# Shaping a nanobody against a DUF1292 domain-containing protein

A tyrosine on a loop near the N-terminus marked this site on a DUF1292 domain-containing protein from Frisingicoccus sp. Beside it lay strands carrying hydrophobic and acidic side chains, with a helical region beyond. All structures and outcomes here were computed, so they are plausible predictions that no experiment has checked.

Target sequence: MSKKENNPYLLVLTDNNGKDDEFEVLDIISFHENEYFVLYPVNSNGDTVVILQCEDLSNGDCEYIGVNDPLILEAVFALFKERNKDMFMK

Starting nanobody (VHH): QVQLQESGGGLVQAGGSLRLSCAASGYTGSIRAMGWYRQAPGKEREFVAAIIDNRFKNYADSVKGRFTISRDNAKNTVYLQMNSLKPEDTAVYYCAAKPPPFSEEQYWGQGTQVTVSS

Modelled complex:
């Protein structure tokens, strides 16, 4: 029986309206001295991922920041695809 | 093939501490996600803690504040520091590894017994 507490890669983020959005963390990508989380929305019916920048907090946690630059989004997504493509090679 | 070997289990009194270790071998890349699950007799296996790289950490509600997952950055070795142990923590603890995010495969160790006496 699958519940939220049994999802090891679950990340819950609260938007500005106080609504919780649930994501599965797929990968963490380093690009130009920043870290980016590649997230899959758990309640989505689509195949779209969300990419957020992780900005370090003093306690080791992240502040998650939207990425608006389409060149950064393209680059991070390409790195994500490449990192996962090679792992299925015979 | 990935092989996982747990160690550090044993018998401990309630309130005590144990540190579990899990070493991964047989994988040529870095394993991104590792974690711990446990199974008590007659119960379903349940999630305990997970770590991606050394950045994202998640815990089951029942162990938050008592257990700490960590990872050796240079090795595919994951640790579980278990403090303030309770009899209900008694279980076989399994190490798990999920190499790629697209893979449905999750590799398991053989398990290590943790017994907490009241």
């Amino acid at each position: 029986m699958s519940k939220k507490e049994n999802n090891p890669y679950l990340l819950v983020l609260t938007d500005n309206n106080g609504k919780d959005d649930e994501f599965e963390v797929l990968d963490i990508i380093s690009f130009h001295e920043n870290e980016y989380f590649v997230l899959y929305p758990v309640n989505s019916n689509g195949d779209t991922v969300v990419i957020l920048q992780c900005e370090d907090l003093s306690n080791g946690d992240c502040e998650y920041i939207g990425v608006n630059d389409p060149l950064i989004l393209e680059a991070v997504f390409a790195l994500f695809k490449e990192r996962n493509k090679d792992m299925f090679m015979k | 093939q990935v092989q996982l070997q747990e160690s550090g289990g044993g018998l401990v009194q309630a309130g005590g501490s144990l540190r579990l270790s899990c070493a991964a071998s047989g994988y040529t890349g870095s394993i991104r996600a590792m974690g711990w699950y446990r199974q008590a007799p007659g119960k379903e296996r349940e999630f305990v803690a997970a770590i991606i790289d050394n950045r994202f950490k998640n815990y089951a509600d029942s162990v938050k504040g008592r257990f700490t997952i960590s990872r050796d950055n240079a090795k595919n070795t994951v640790y579980l520091q278990m403090n303030s142990l309770k009899p209900e923590d008694t279980a076989v603890y399994y190490c798990a590894a999920k190499p790629p995010p697209f893979s449905e495969e999750q590799y398991w160790g053989q398990g290590t017994q943790v017994t907490v006496s009241s």

Every mutation was made in the nanobody, on the best design so far. Numbering runs sequentially along each chain and follows no antibody scheme.

## 1. A33S

A33, in CDR1, rested against the target's loop tyrosine, Y9. Serine made no appreciable difference in silico and was not kept. It hydrogen-bonded to Y9, perhaps only repaying the cost of taking its hydroxyl out of water.

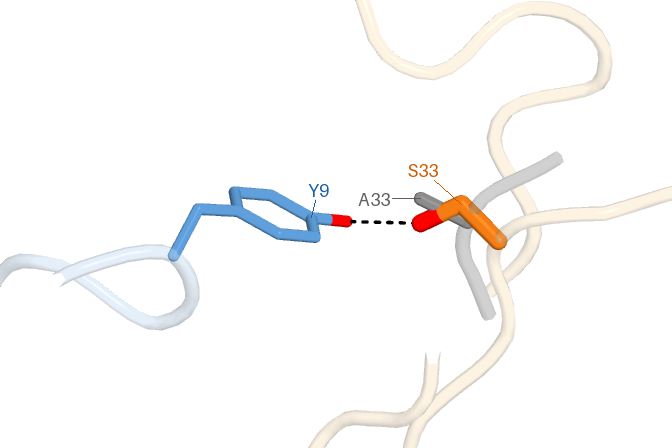
A33S beside target Y9, with the old side chain gray, the new one orange and target residues blue. The close-ups each come from a single predicted structure, whose polar contacts are dashed; only those that persist from model to model count as bonds in the text.

## 2. A33N, A50S and F102Q

A33 touched the target's Y9, A50 in CDR2 its P8, and F102 in CDR3 its F80. The mutant was predicted to bind far worse, and no reliable complex emerged. Turning these nonpolar contacts polar probably removed too much hydrophobic surface, though no single mutation could be blamed.

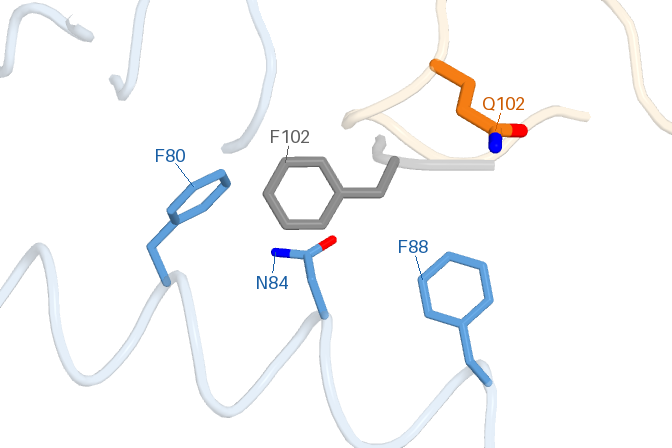
F102Q laid onto the earlier pose, with target F80, N84 and F88.

## 3. R32H

R32, in CDR1, formed a salt bridge with the target's D27. It also lay against the like-charged target R83 and hydrogen-bonded to its backbone. Histidine left predicted binding about level and was not adopted. Its ring settled against target D27 and M87, suggesting that packing, with relief from charge repulsion, could offset the lost salt bridge.

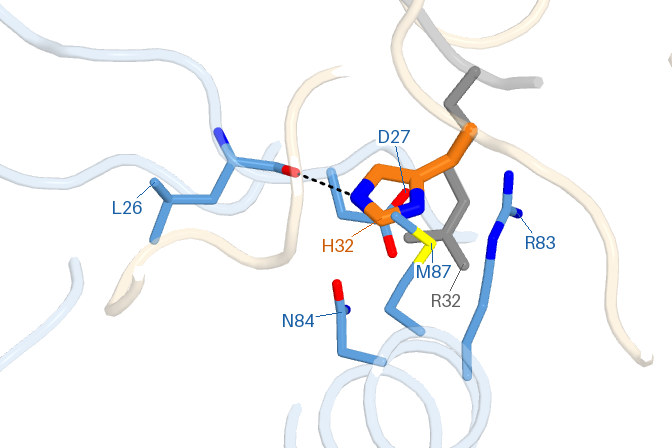
R32H among target L26, D27, R83, N84 and M87.

## 4. R32A

The same arginine, spanning target D27 and R83, became alanine. This mutant was strongly disfavored by the calculation and could not be placed on the target with confidence. Since histidine had been tolerated, the position seemed to need a sizeable side chain more than a full positive charge.

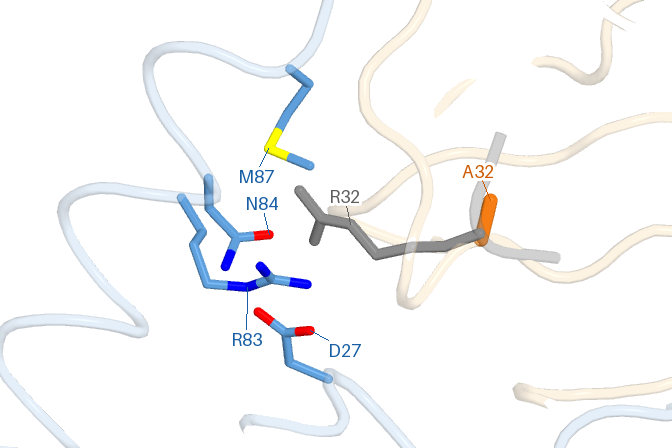
R32A with target D27, R83, N84 and M87.

## 5. P101L

P101, in CDR3, sat against the target's L26 and N84. Leucine outperformed it in silico, and P101L was carried forward. The new side chain reached target Y9, L26 and D27, while the neighboring F102 gained contact with target M87. Leucine's reach probably suited this largely nonpolar patch, at least in the loop as it then stood.

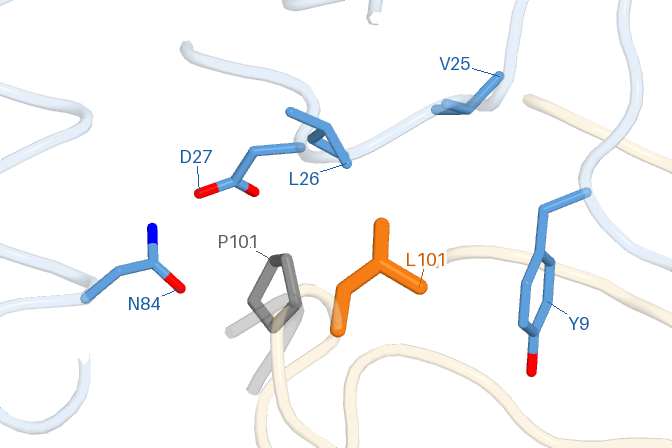
P101L with target Y9, V25, L26, D27 and N84.

## 6. I52Y, L101M and F102Y

I52, in CDR2, lay on the target's Y9, V25 and I28, and L101 on its Y9, L26 and D27. F102 now nestled among target L26, F80, N84, M87 and F88. Together the mutations were predicted to impair binding severely. Y52 hydrogen-bonded to target D27 but retained only I28 of its packing partners, M101 only Y9, and Y102 only M87. The widespread loss of hydrophobic contact was the likely cause.

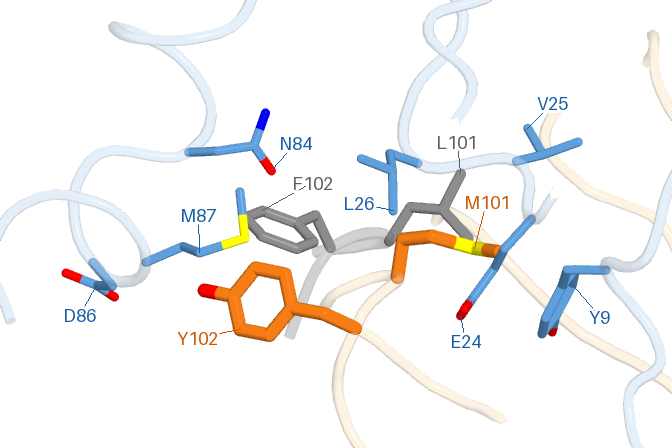
F102Y and L101M near target Y9, L26, N84 and M87.

## 7. I52V, F56L and F102N

F56, in CDR2, covered the target's Y9, L11, V25 and F37, while I52 and F102 held the contacts just described. The mutant underperformed in silico. V52 lost target V25, L56 lost F37, and N102 touched only N84, with a hydrogen bond. The smaller side chains apparently left hydrophobic surface uncovered, although their separate effects were unknown.

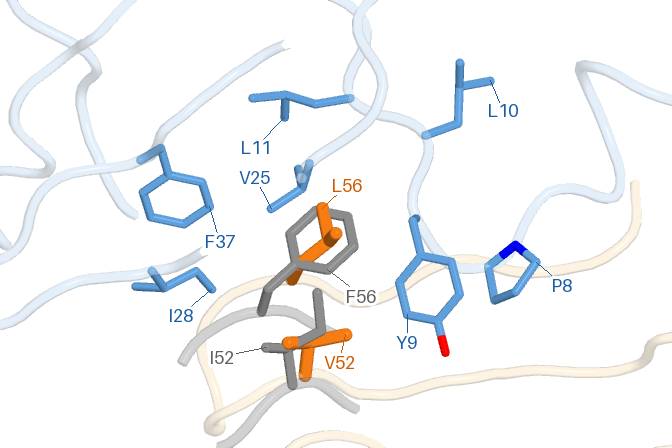
F56L and I52V with target Y9, L11, V25, I28 and F37.

## 8. D53L

D53, in CDR2, only grazed the target's I28. The calculation disfavored leucine here. L53 pressed against target V25, D27 and I28, but the nanobody shifted, and its R32 lost both the salt bridge to D27 and a hydrogen bond to the I28 backbone. The added packing may have come at the expense of the overall fit.

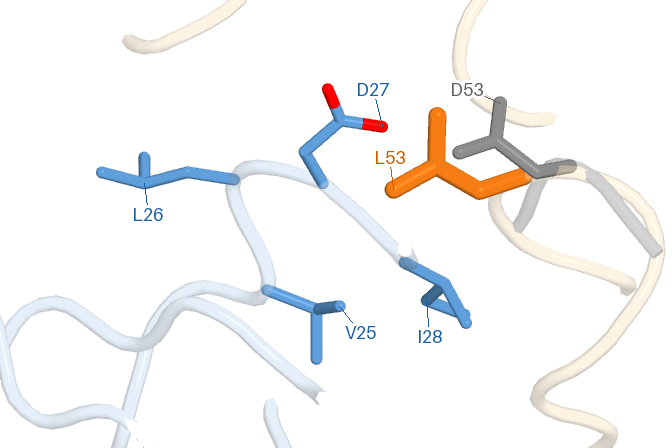
D53L with the old binder laid onto the new pose, showing target V25, L26, D27 and I28.

## 9. L101W

L101 bridged the target's Y9, L26 and D27. With tryptophan, the nanobody was predicted to bind worse. W101 retained only L26, and the adjacent F102 came away from target L26 and N84. The large, rigid ring probably fitted poorly and displaced its neighbor.

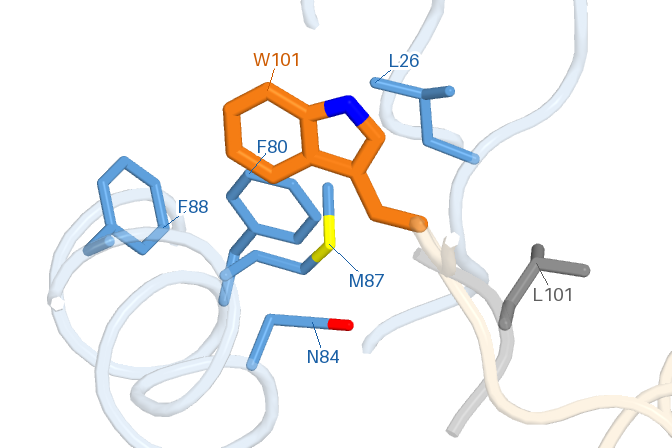
L101W with the old binder laid onto the new pose, showing target L26, F80, N84, M87 and F88.

## 10. F102L

F102 occupied the patch formed by target L26, F80, N84, M87 and F88. Leucine was predicted to improve binding, and F102L joined P101L in the best design so far. L102 kept all those partners except F88. The contacts alone did not explain the gain, though a smaller, still hydrophobic side chain may have seated more comfortably.

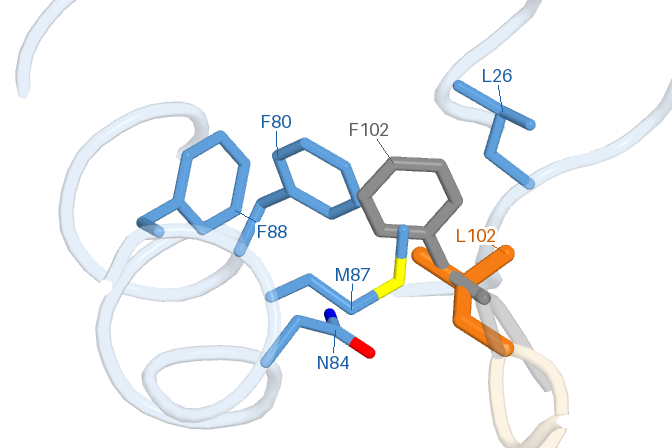
F102L among target L26, F80, N84, M87 and F88.

## 11. D53S

D53 still made only glancing contact with the target's I28. Serine underperformed in silico. It brushed target I28 and E35, while the nanobody's R32 lost its hydrogen bond to the I28 backbone and leaned on target R83. Aspartate may have helped position R32 in this design, an indirect effect.

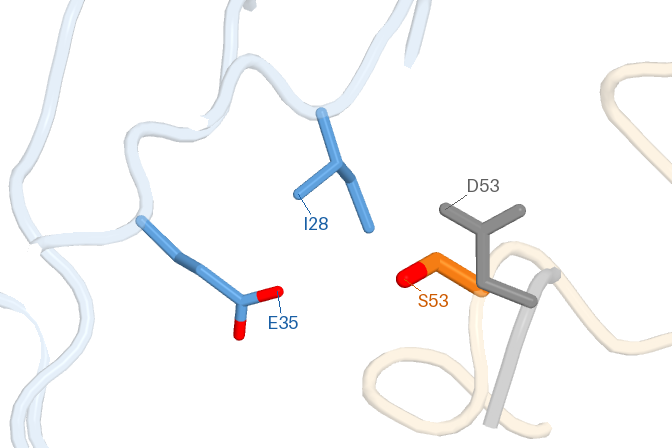
D53S near target I28 and E35.

## 12. D53N, R55S and L101E

R55, in CDR2, formed salt bridges with the target's E35 and D56 and lay along its I28, F37, C54 and C62. D53 skimmed target I28, and L101 touched L26. The combination was heavily disfavored by the calculation, with no dependable binding pose. Removing the salt bridges and putting a negative charge on a hydrophobic patch near target D27 were both plausible causes, but neither was tested alone.

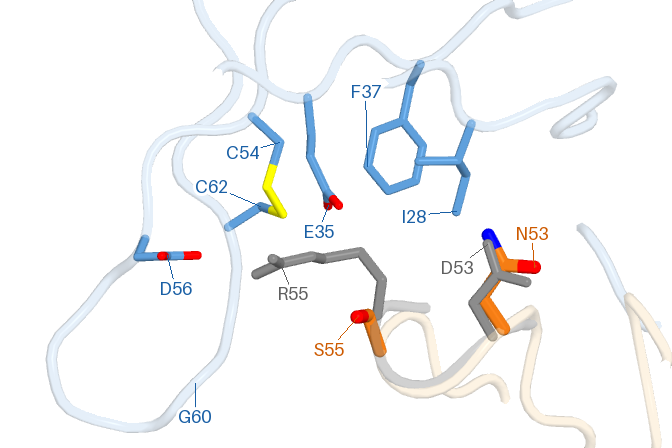
R55S and D53N laid onto the earlier pose, with target I28, E35, F37, C54 and D56.

## 13. I52M

I52 sat among the target's Y9, V25 and I28. Methionine was predicted to impair binding. It touched the same residues, so the contacts offered no explanation. Perhaps a flexible chain paid more to be held still than compact, branched isoleucine did.

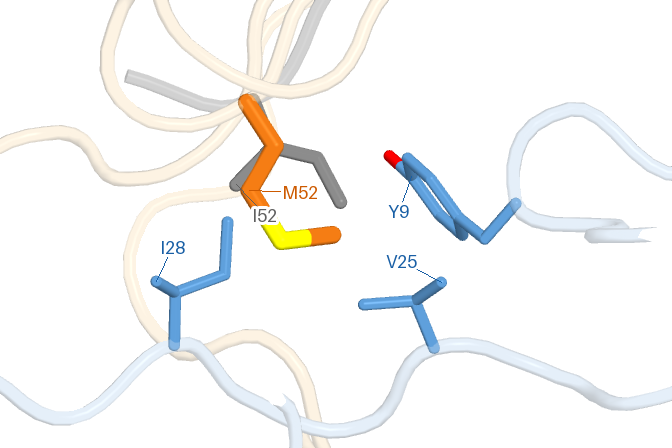
I52M with target Y9, V25 and I28.

## 14. I52V, D53S and P99D

I52 contacted target Y9, V25 and I28, D53 was at the edge of I28, and P99 in CDR3 had no stable partner. This mutant was predicted to bind worse. The nanobody shifted, with V52 adding target D27, S53 resting on I28 and D99 meeting F88. Meanwhile R55 lost target C54, L102 lost L26, and N58 lost its hydrogen bond to the N7 backbone. These losses presumably outweighed the gains.

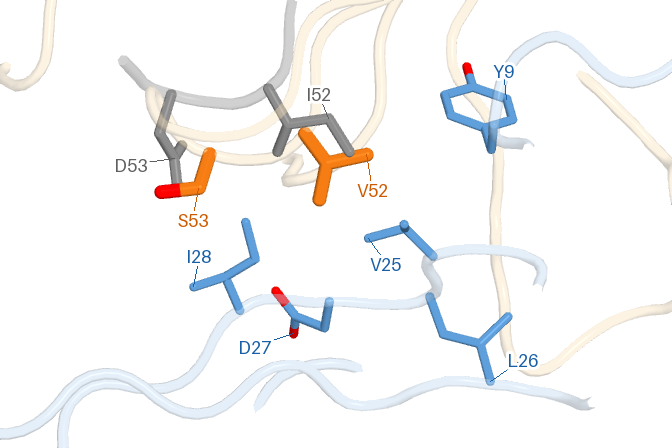
I52V and D53S with target Y9, V25, L26, D27 and I28.

## 15. D53S, P99T and P100S

D53 lay just within reach of target I28, and neither CDR3 proline, P99 or P100, touched the target consistently. The mutant was favored by the calculation, and all three mutations were carried forward. S53 and T99 made no lasting contact, and S100 only skimmed target N84 and M87. However, the nanobody's R32 traded its hydrogen bond to the target's I28 backbone for bonds to the R83 backbone and N84.

Replacing the prolines may have let CDR3 relax and R32 settle against the helix. D53S alone had underperformed, so the gain apparently needed one or both of the other mutations.

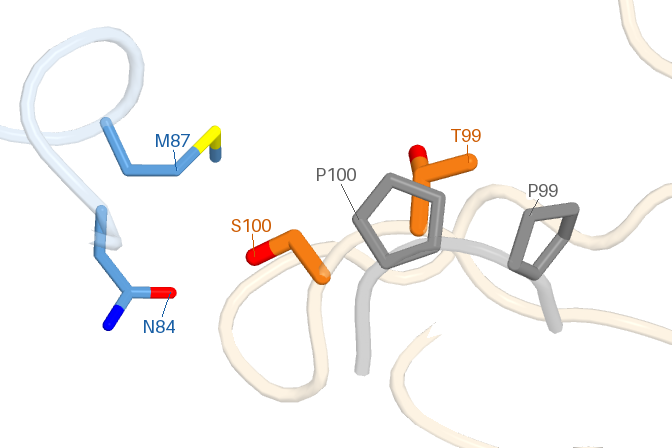
P100S and P99T near target N84 and M87.

## 16. E104D

E104, in CDR3, had no regular contact with the target. Shortening it to aspartate was neutral in silico, and glutamate stayed. D104 likewise stood clear of the interface with the same charge, which probably explained the lack of effect.

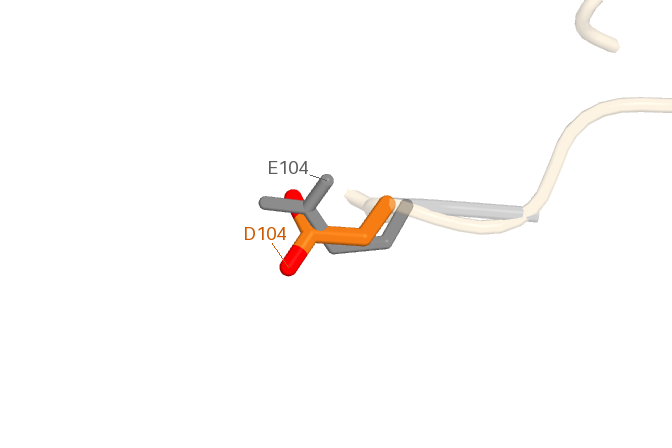
E104D, with no target residue close enough to draw.

## 17. G29S

G29, in CDR1, also lacked a steady target partner. Predicted binding hardly moved with serine, which was not kept. S29 made no stable contact either. R32 lost its hydrogen bond to target N84, suggesting that this bond mattered little alone.

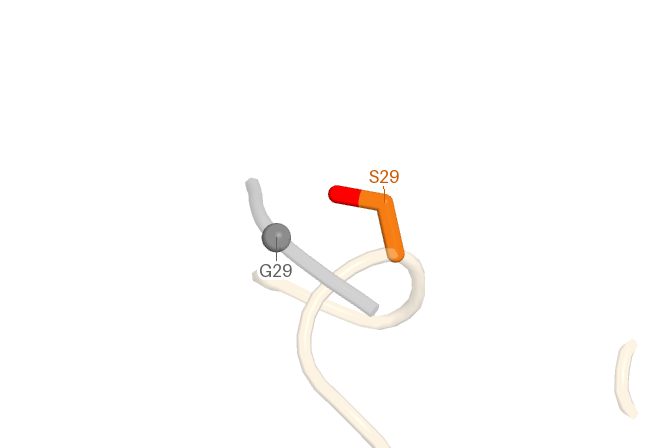
G29S, with no target residue near enough to show.

## 18. I52Y

I52 still lay against target Y9, V25 and I28. Tyrosine, now introduced alone, underperformed in silico. It hydrogen-bonded to target D27, R83 and the I28 backbone but left Y9 and V25, while the nanobody's R55 came off I28 and F37. The polar bonds apparently could not repay the lost hydrophobic fit.

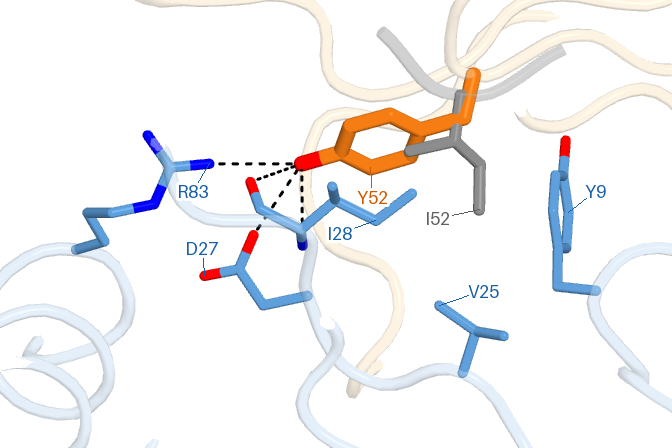
I52Y with target Y9, V25, D27, I28 and R83.

## 19. L101P

L101 rested on the target's Y9 and L26. Restoring proline made little difference to predicted binding, and leucine was retained. P101 touched the same residues, and S100 gained a hydrogen bond to target N84. Leucine's earlier advantage thus seemed to depend on its surroundings, which had since changed at positions 99, 100 and 102.

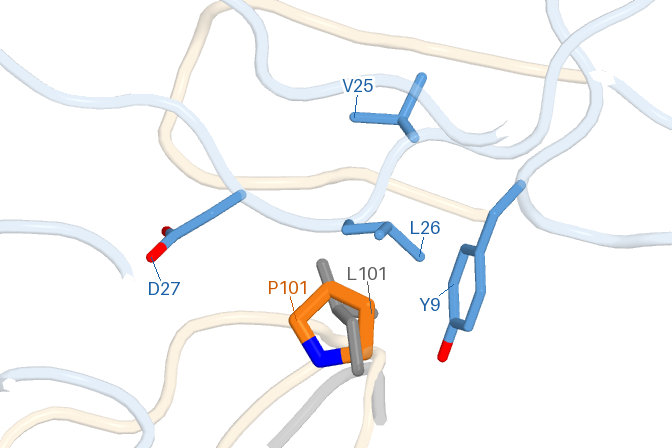
L101P with target Y9, V25, L26 and D27.

## What this target wants from a binder

The best design overall was mutant 15, carrying D53S, P99T, P100S, P101L and F102L. It was predicted to bind far better than the starting nanobody, with moderate confidence in the modelled interface.

Final nanobody: QVQLQESGGGLVQAGGSLRLSCAASGYTGSIRAMGWYRQAPGKEREFVAAIISNRFKNYADSVKGRFTISRDNAKNTVYLQMNSLKPEDTAVYYCAAKTSLLSEEQYWGQGTQVTVSS

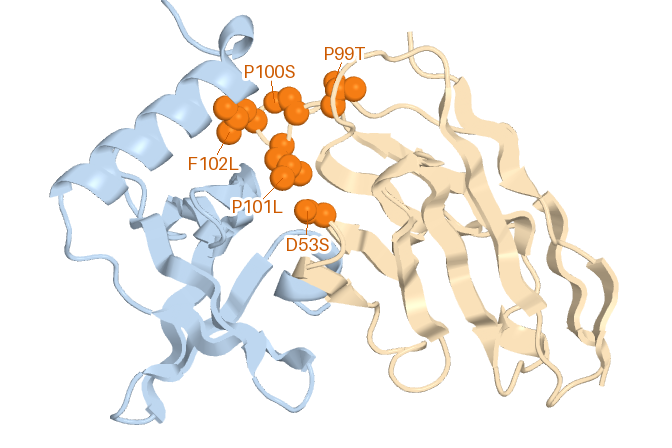
The final complex, with the target pale blue, the nanobody pale orange and side chains that differ from the start as orange spheres.

The predictions favored close hydrophobic packing around the target's Y9 and adjacent strands, supplied by the nanobody's I52, F56 and L101, with A33 and K98 alongside. Isoleucine did best at 52, and position 101 accepted leucine or, in the final loop, proline. At 102, leucine was favored over phenylalanine against target L26, F80 and M87.

Around this core, the predictions favored a sizeable polar residue at 32, arginine or histidine, near target D27. R55 paired with target E35 and D56, and N58 bonded to the P8 backbone, although neither these nor F56 was mutated alone. T99 and S100 were favored as a set with S53.

The calculations argued against alanine at 32, methionine or tyrosine at 52, leucine at 53, tryptophan at 101, and combinations that made hydrophobic contacts polar. Extra hydrogen bonds or contacts were generally not favored when they disturbed the existing packing.